The target was the C-terminal domain-containing TetR regulatory protein QsdR, from Actinomycetota: MRTTSVDALAEAKRTFLRRQRVDMGVLAERLDISCVTLYHWVGSREELLVEVAWSLAEHTLGELDRPPREAGAERVVGLAVGFLEAAIGNPGMRHWLAHEGELAMRLLTRYDSGFQPRLVRVFLTVLREETDAGRLALPADLAEVAYVIVRIIESYTYLNLITGREPDVAKAESVLRMLLR

The starting design was a 65-residue minibinder: SAVRAELRRIARSIKNPDAREKIRDLAWFIRRMGLDGYELTDEERARLAAGDEDAAHEIARKIQA

Here is the predicted structure of the unmutated complex.
């Protein structure tokens, strides 16, 4: 069967999770394609890294939010805390932050890379679902709440790079519960 | 796009997480390759909905060709 860009994304995800640098030349060689072909399929290394990170994030969020699950604010807190735990515990993410932390932070927090808007949309969707069902009532604009949830996740995900301290999920949970009560 | 929305709907209905991930990757492929006009065949739809882990990659190979 012919190799496709889906295979390229899959191999990049495996490389990332194995705590290896995603190198475009190495990836092209493993897939038995030219570098020109690889770039046409997935774009730049940075664009590929964003899509690798999003693919892993989307999978994790989807698994965390499958029924049976908590309702209302507890659903939102559980999703945010669970995602934070998964991110800081992920060996590929830990390796990426240790070796290319400034790049990781830039790619995953800038709006124009596309990761951050997609993450905000996940939380906005959940907030809207719980509000529409009457299981949540916040005195604030849900889009702003979704944005702040993501900033809290980011603050703790990159806490070591920003402050030199180690992330403390229990503290993140406490702040998220204060936001959502 | 209609096809990407359908793929995401199918993915949400599947219990096998590996199969779900492969369907999401197919949606990414369709967007990346500019193939949003593609219409899944009934067989393709049925294979994806059944959680067939090979279906997404086989569809990608077919429509890239």
């Amino acid at each position: 069967m012919r190799t496709t860009s889906v295979d390229a994304l899959a191999e990049a995800k495996r490389t990332f999770l194995r705590r290896q640098r995603v190198d475009m030349g190495v990836l092209a060689e493993r897939l038995d394609i030219s570098c020109v072909t690889l770039y046409h399929w997935v774009g730049s290394r940075e664009e590929l890294l964003v899509e690798v990170a999003w693919s892993l994030a989307e999978h994790t969020l989807g698994e965390l939010d499958r029924p049976p699950r908590e309702a209302g604010a507890e659903r939102v807190v559980g999703l945010a805390v669970g995602f934070l735990e998964a991110a800081i515990g992920n060996p590929g993410m830990r390796h990426w932050l240790a070796h290319e932390g400034e790049l990781a932070m830039r790619l995953l927090t800038r709006y124009d890379s596309g990761f951050q808007p997609r993450l905000v949309r996940v939380f906005l969707t959940v907030l809207r679902e719980e509000t529409d069902a009457g299981r949540l009532a916040l005195p604030a604009d849900l889009a702003e709440v979704a944005y702040v949830i993501v900033r809290i996740i980011e603050s703790y995900t990159y806490l070591n790079l920003i402050t030199g301290r180690e992330p403390d999920v229990a503290k993140a949970e406490s702040v998220l519960r204060m936001l959502l009560r | 796009s209609a096809v990407r929305a359908e793929l995401r709907r199918i993915a949400r209905s599947i219990k096998n997480p590996d199969a779900r991930e492969k369907i999401r990757d197919l949606a990414w492929f369709i967007r990346r390759m500019g193939l949003d006009g593609y219409e899944l065949t009934d067989e393709e739809r049925a294979r994806l909905a059944a959680g067939d882990e090979d279906a997404a990659h086989e569809i990608a190979r077919k429509i890239q060709a």

The site comprised the target's N-terminal residues from Met1 to Lys13, a patch around Trp41, and a stretch from Glu51 to Arg66. The binder met it mainly with helices 2 and 4. Nothing was measured in a laboratory: all structures and effects were computed predictions.

The first mutant, Met33Gln, replaced a helix 2 residue that rested on target Trp41. With this mutation engineered in, the target was predicted to find the binder an essentially unchanged partner. Gln33 only grazed target Ser5 and Trp41, suggesting that the methionine's packing had contributed little. The starting design remained the running best.

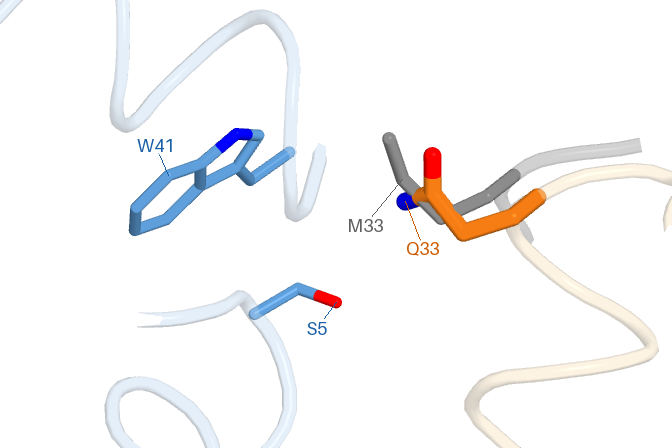
Met33Gln near target Ser5 and Trp41, with the old side chain gray, the new one orange and target residues blue. Dashes in these pictures mark polar contacts in a single prediction; a bond that most other predictions lack is treated as absent in the text.

Arg32Thr replaced the adjacent arginine, which hydrogen-bonded to the backbone of target His40 and Trp41 and lay against Trp41 and Val42. Of the running best and this mutant, the better predicted binder was the running best. The mutant could not be placed reliably on the target; threonine was probably too short to reach that backbone.

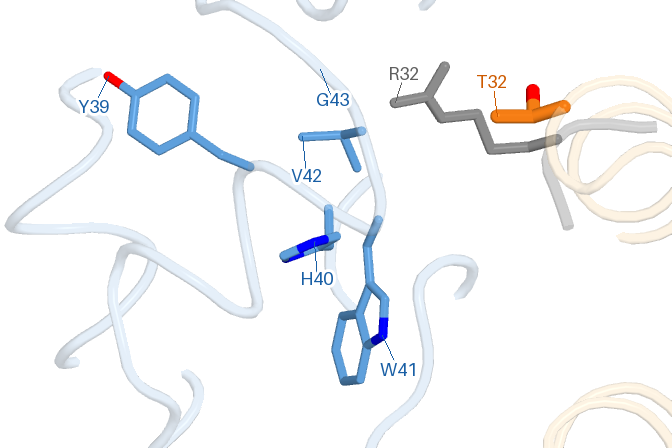
Arg32Thr beside target His40, Trp41 and Val42.

Asp25Asn neutralized a helix 2 residue that formed a salt bridge with target Lys13, hydrogen-bonded to Ser55 and touched Leu9. The modelled strength of binding persisted, and the mutation was not kept. Asn25 touched target Val6 and Leu9 and hydrogen-bonded to the Val6 backbone, perhaps offsetting the lost polar contacts.

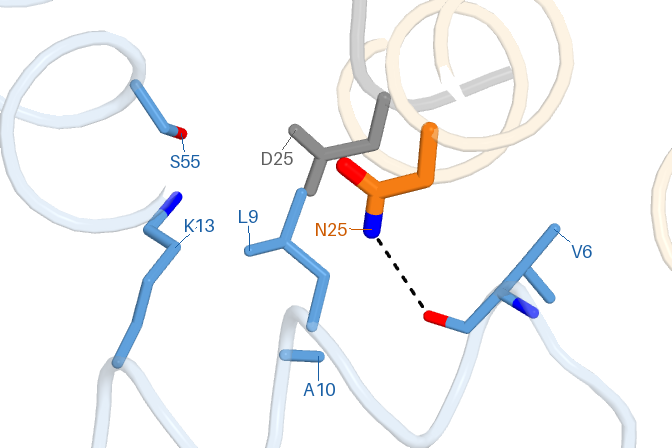
Asp25Asn among target Val6, Leu9, Lys13 and Ser55.

Glu21Asp shortened another helix 2 residue that paired with target Lys13. It rendered the binder stickier in the prediction, and the mutant became the running best. Asp21 gave up the salt bridge to pack against target His59 and hydrogen-bond to it, which suggested that the shorter reach suited this neighbor.

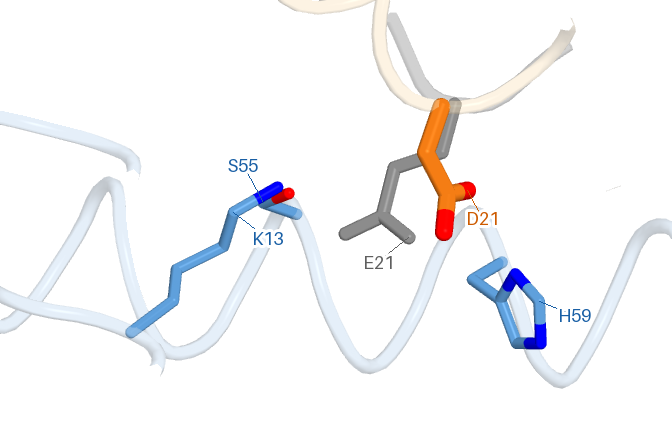
Glu21Asp with target Lys13, Ser55 and His59.

Arg20Lys and Ala60Ser came together. On helix 2, Arg20 formed a salt bridge with target Glu63 and lay against Arg66 despite their like charges; on helix 4, Ala60 touched target Val6. The pair hindered predicted binding and was dropped. Ser60 hydrogen-bonded to target Thr4, while Lys20 held no steady contact. Losing the salt bridge may have mattered, but the two effects could not be separated.

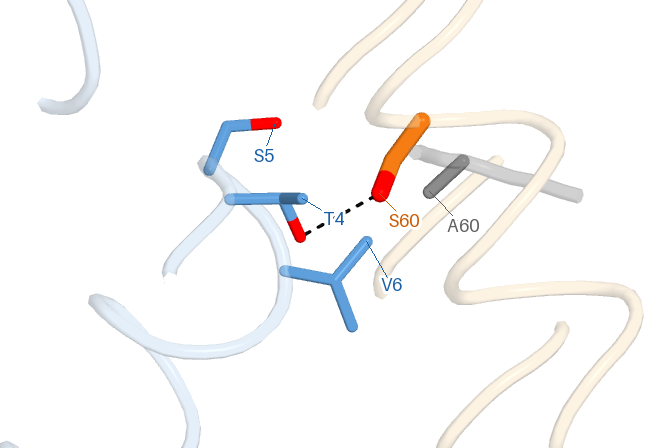
Ala60Ser near target Thr4, Ser5 and Val6.

Asp21Tyr put an aromatic ring in place of the aspartate bonded to target His59. When it was introduced into the running best, computed binding declined sharply. No dependable pose emerged, but the ring was plausibly too bulky for the position.

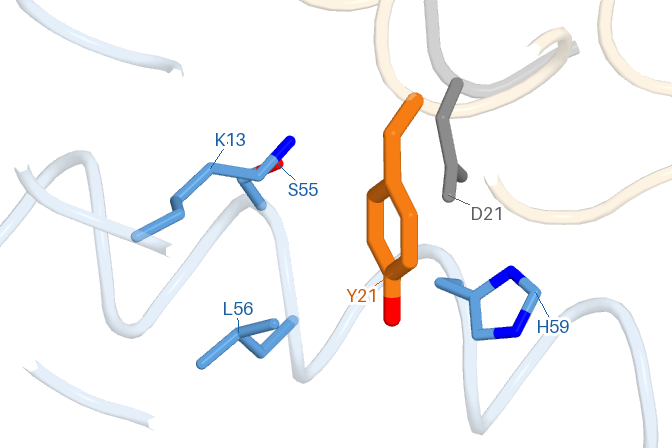
Asp21Tyr with target Lys13, Ser55, Leu56 and His59.

Gln64Phe replaced a helix 4 residue that touched target Thr4 and Trp41 and hydrogen-bonded to the Ser5 backbone. The target was expected to find this mutant a far looser partner. Its placement was uncertain, though a phenyl ring's inability to replace the amide's hydrogen bond offered a likely reason.

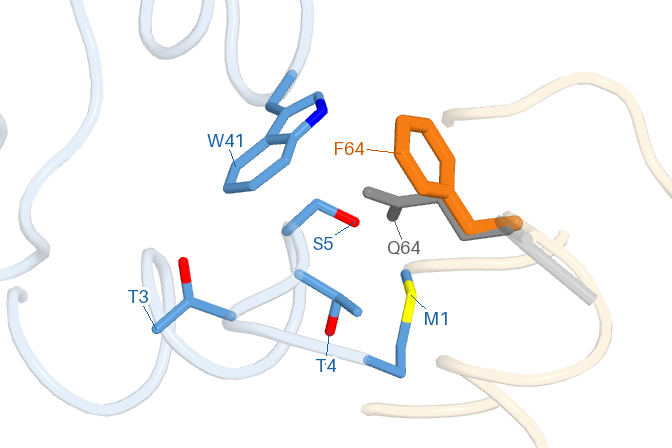
Gln64Phe laid onto the earlier design's pose, near target Thr4, Ser5 and Trp41.

Met33Trp enlarged a side chain that by now only brushed target Ser5, His40 and Trp41. Neither the mutant nor the running best was clearly the better predicted binder, so methionine stayed. Trp33 packed against target His40 and Trp41 and hydrogen-bonded to Ser5. Those gains may have been cancelled as binder Asp25 left target Val6 and binder Arg32 left target Val42.

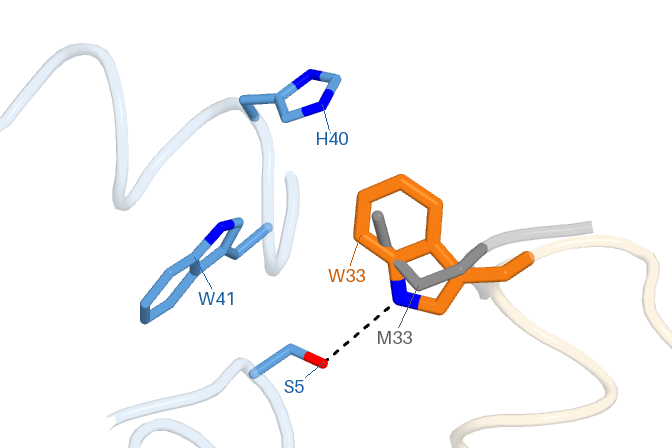
Met33Trp beside target Ser5, His40 and Trp41.

Arg32Lys preserved the charge of the residue bonded to the backbone of target His40 and Trp41. The predicted strength of binding shrank, and the complex could not be modelled with confidence. Together with the threonine result, this suggested a need for arginine's long reach and branched hydrogen-bonding group, beyond charge alone.

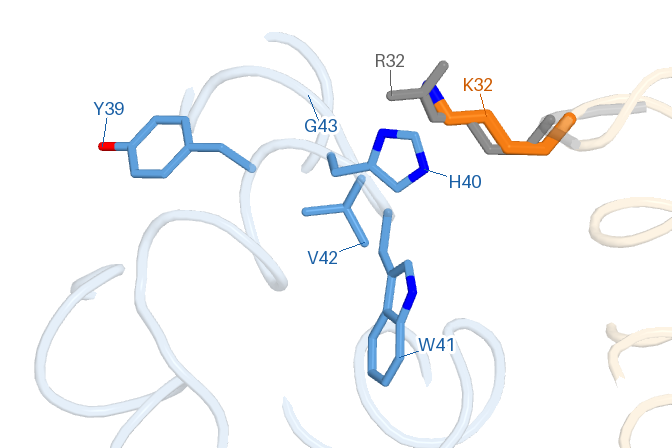
Arg32Lys beside target His40, Trp41 and Val42.

Arg20Lys was next combined with Met33Trp, altering the partner of target Glu63 and Arg66 along with the light contact near target Trp41. The combination rendered the binder much less sticky in the prediction, with no reliable pose. Since Met33Trp alone had been neutral on this background, Arg20Lys was the likelier cause.

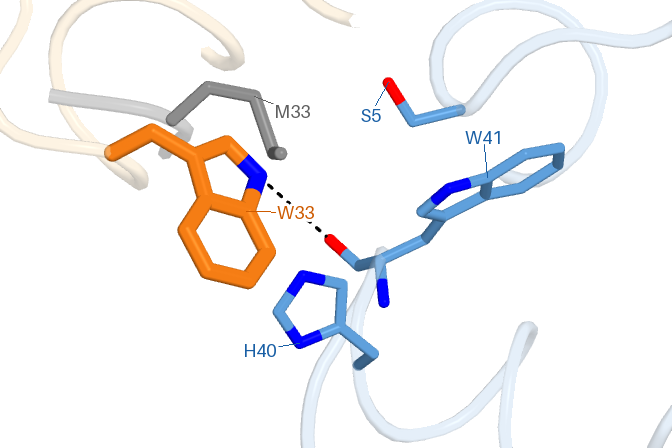
Met33Trp in the double mutant, near target Ser5, His40 and Trp41.

Arg20His changed only the residue that met target Glu63 and Arg66. It greatly hindered modelled binding and left the pose unresolved. Histidine, shorter and mostly uncharged, presumably could not sustain the salt bridge. Lysine had not held it either, so arginine's shape seemed to matter as well as its charge.

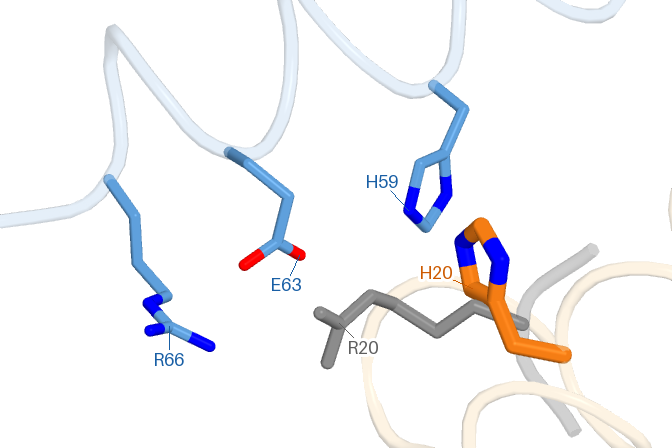
Arg20His near target His59, Glu63 and Arg66.

Ala27Val, in helix 2, and Ala65Tyr, at the binder's C terminus, replaced two alanines that had no lasting contact with the target. When both were introduced, predicted binding improved greatly, and the mutant became the running best. Val27 still made no steady contact, whereas Tyr65 lay along target Arg2, Thr3 and Thr4 and hydrogen-bonded to the Thr3 backbone. The extended interface was a plausible explanation, but neither mutation was tested alone.

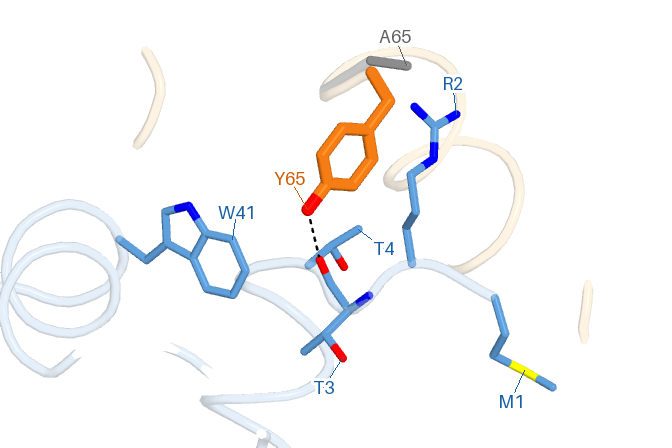
Ala65Tyr with target Arg2, Thr3 and Thr4.

Met33Trp was then made on this background, where methionine still skimmed target Ser5, His40 and Trp41. The target was predicted to find the mutant a tighter partner, and the mutation was carried forward. Trp33 packed against target His40 and Trp41, while binder Arg32 lost its packing on target Trp41 and Val42. New hydrogen bonds joined the binder's Arg12 backbone to target Arg66, and binder Gln64 to target Ser5. The broad ring probably suited this aromatic patch, though the contacts did not clearly explain why it helped only now.

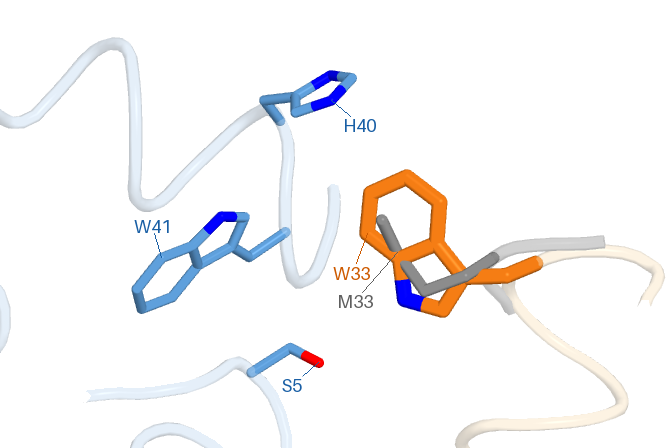
Met33Trp with target Ser5, His40 and Trp41.

Trp28Phe reduced a helix 2 ring that spanned target Ser5, Val6, Leu9, Val42 and Glu51. Of the two designs, the running best was by far the better predicted binder. Phe28 retained only the contact with target Glu51, apparently being too small to bridge this partly hydrophobic surface.

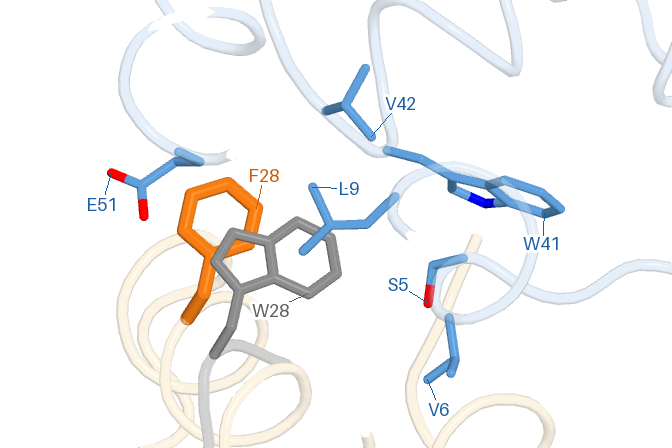
Trp28Phe among target Ser5, Val6, Leu9, Val42 and Glu51.

Asp21Pro replaced the hydrogen-bonding partner of target His59. The computed strength of binding shrank. Pro21 scarcely reached target Lys13 and His59, and binder Arg24 took up contact with that histidine. Proline's side chain could not supply the hydrogen bond, and its ring may also have strained helix 2.

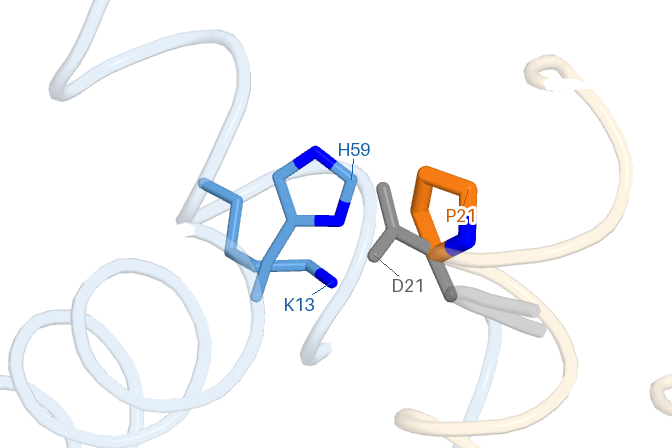
Asp21Pro near target Lys13 and His59.

Trp28Leu and Gln64Glu together changed the ring lying across target Val6, Leu9 and Val42 and the amide bonded to target Ser5. They rendered the binder far less sticky in the prediction, and no trustworthy pose was found. Lost ring surface and a lost hydrogen-bond donor were both plausible causes, with their shares unknown.

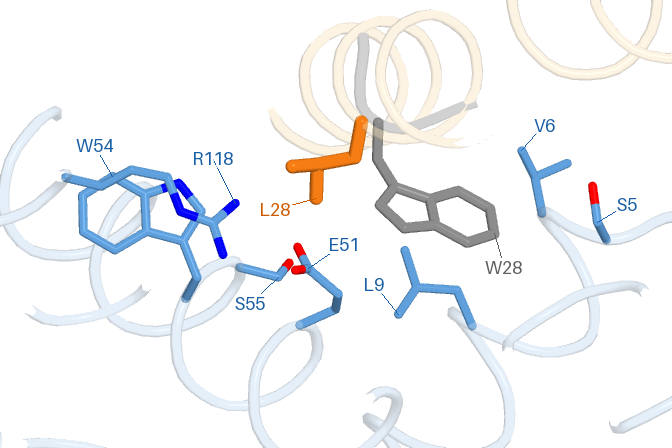
Trp28Leu laid onto the earlier design's pose, near target Ser5, Val6, Leu9 and Glu51.

Gln64Ser shortened the residue that touched target Thr4 and hydrogen-bonded to both the backbone and side chain of Ser5. It severely hindered predicted binding. Ser64 only grazed target Thr4, and binder Tyr65 lost its hold on target Arg2 and the Thr3 backbone. Glutamine's length thus appeared to support its neighbor's contacts as well as its own.

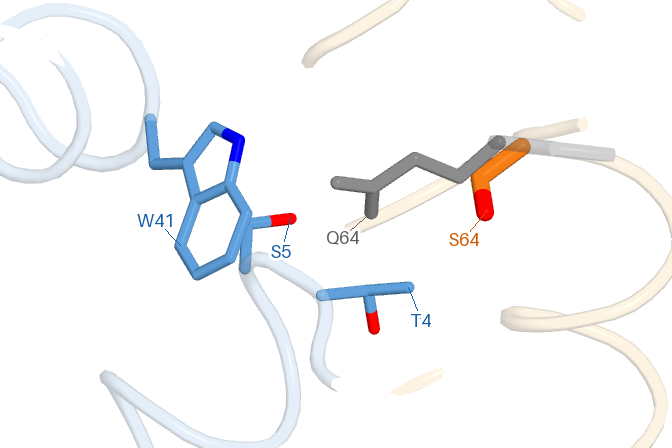
Gln64Ser near target Thr4, Ser5 and Trp41.

Ile14Lys and Tyr65Met altered a loop residue that brushed target Arg66 and the terminal ring that lay on target Arg2 and Thr4 and bonded to the Thr3 backbone. When they were introduced, modelled binding declined steeply. Lys14 still only brushed target Arg66, Met65 hardly reached target Arg2, and binder Arg61 lost its hydrogen bond to that residue's backbone. A weaker hold on the target's N terminus was the likely cause, although an effect of Lys14 could not be excluded.

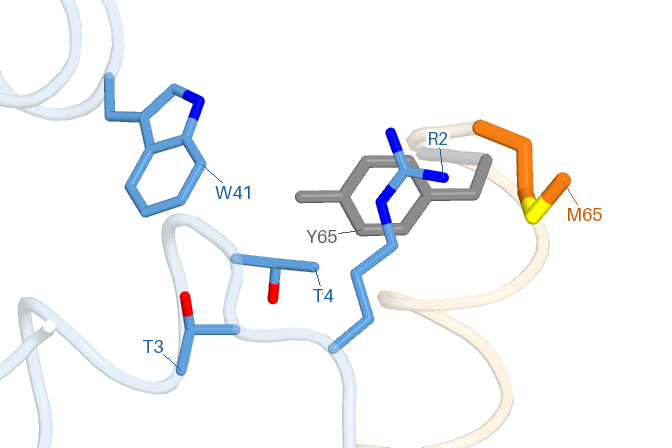
Tyr65Met with target Arg2, Thr3 and Thr4.

The best design overall carried Glu21Asp, Ala27Val, Met33Trp and Ala65Tyr. Its interface was modelled with confidence, and it was predicted to bind far better than the starting design.

Its sequence was: SAVRAELRRIARSIKNPDARDKIRDLVWFIRRWGLDGYELTDEERARLAAGDEDAAHEIARKIQY

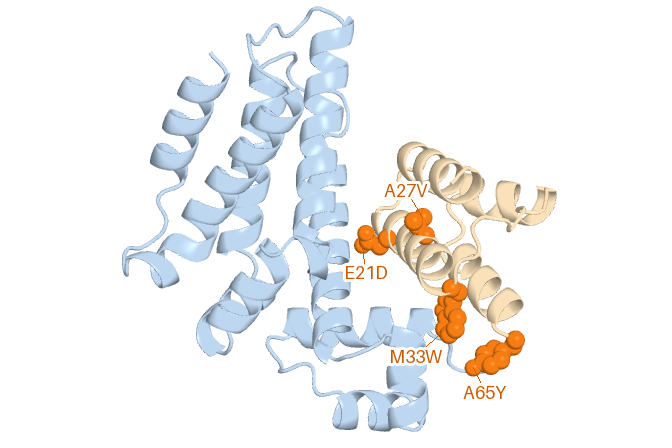
The whole final complex, with the target pale blue, the binder pale orange and the side chains that differ from the start as orange spheres.

Against this target, the predictions favored broad aromatic rings together with polar side chains of the proper reach. On binder helix 2, they favored Arg20 for target Glu63, a short Asp21 for target His59, Trp28 across the surface around target Leu9 and Val42, and Arg32 for the backbone of target His40 and Trp41. At the binder's C terminus, they favored the amide of Gln64 for target Ser5 and the ring of Tyr65 along the target's N terminus, although position 65 was only ever changed alongside another. Binder position 25 tolerated asparagine and position 33 tolerated glutamine, while Trp33 helped only once Val27 and Tyr65 were present. The predictions disfavored replacing the arginines at binder positions 20 and 32, shrinking the ring at 28, placing tyrosine or proline at 21, and exchanging the amide at 64 for a shorter or nonpolar side chain.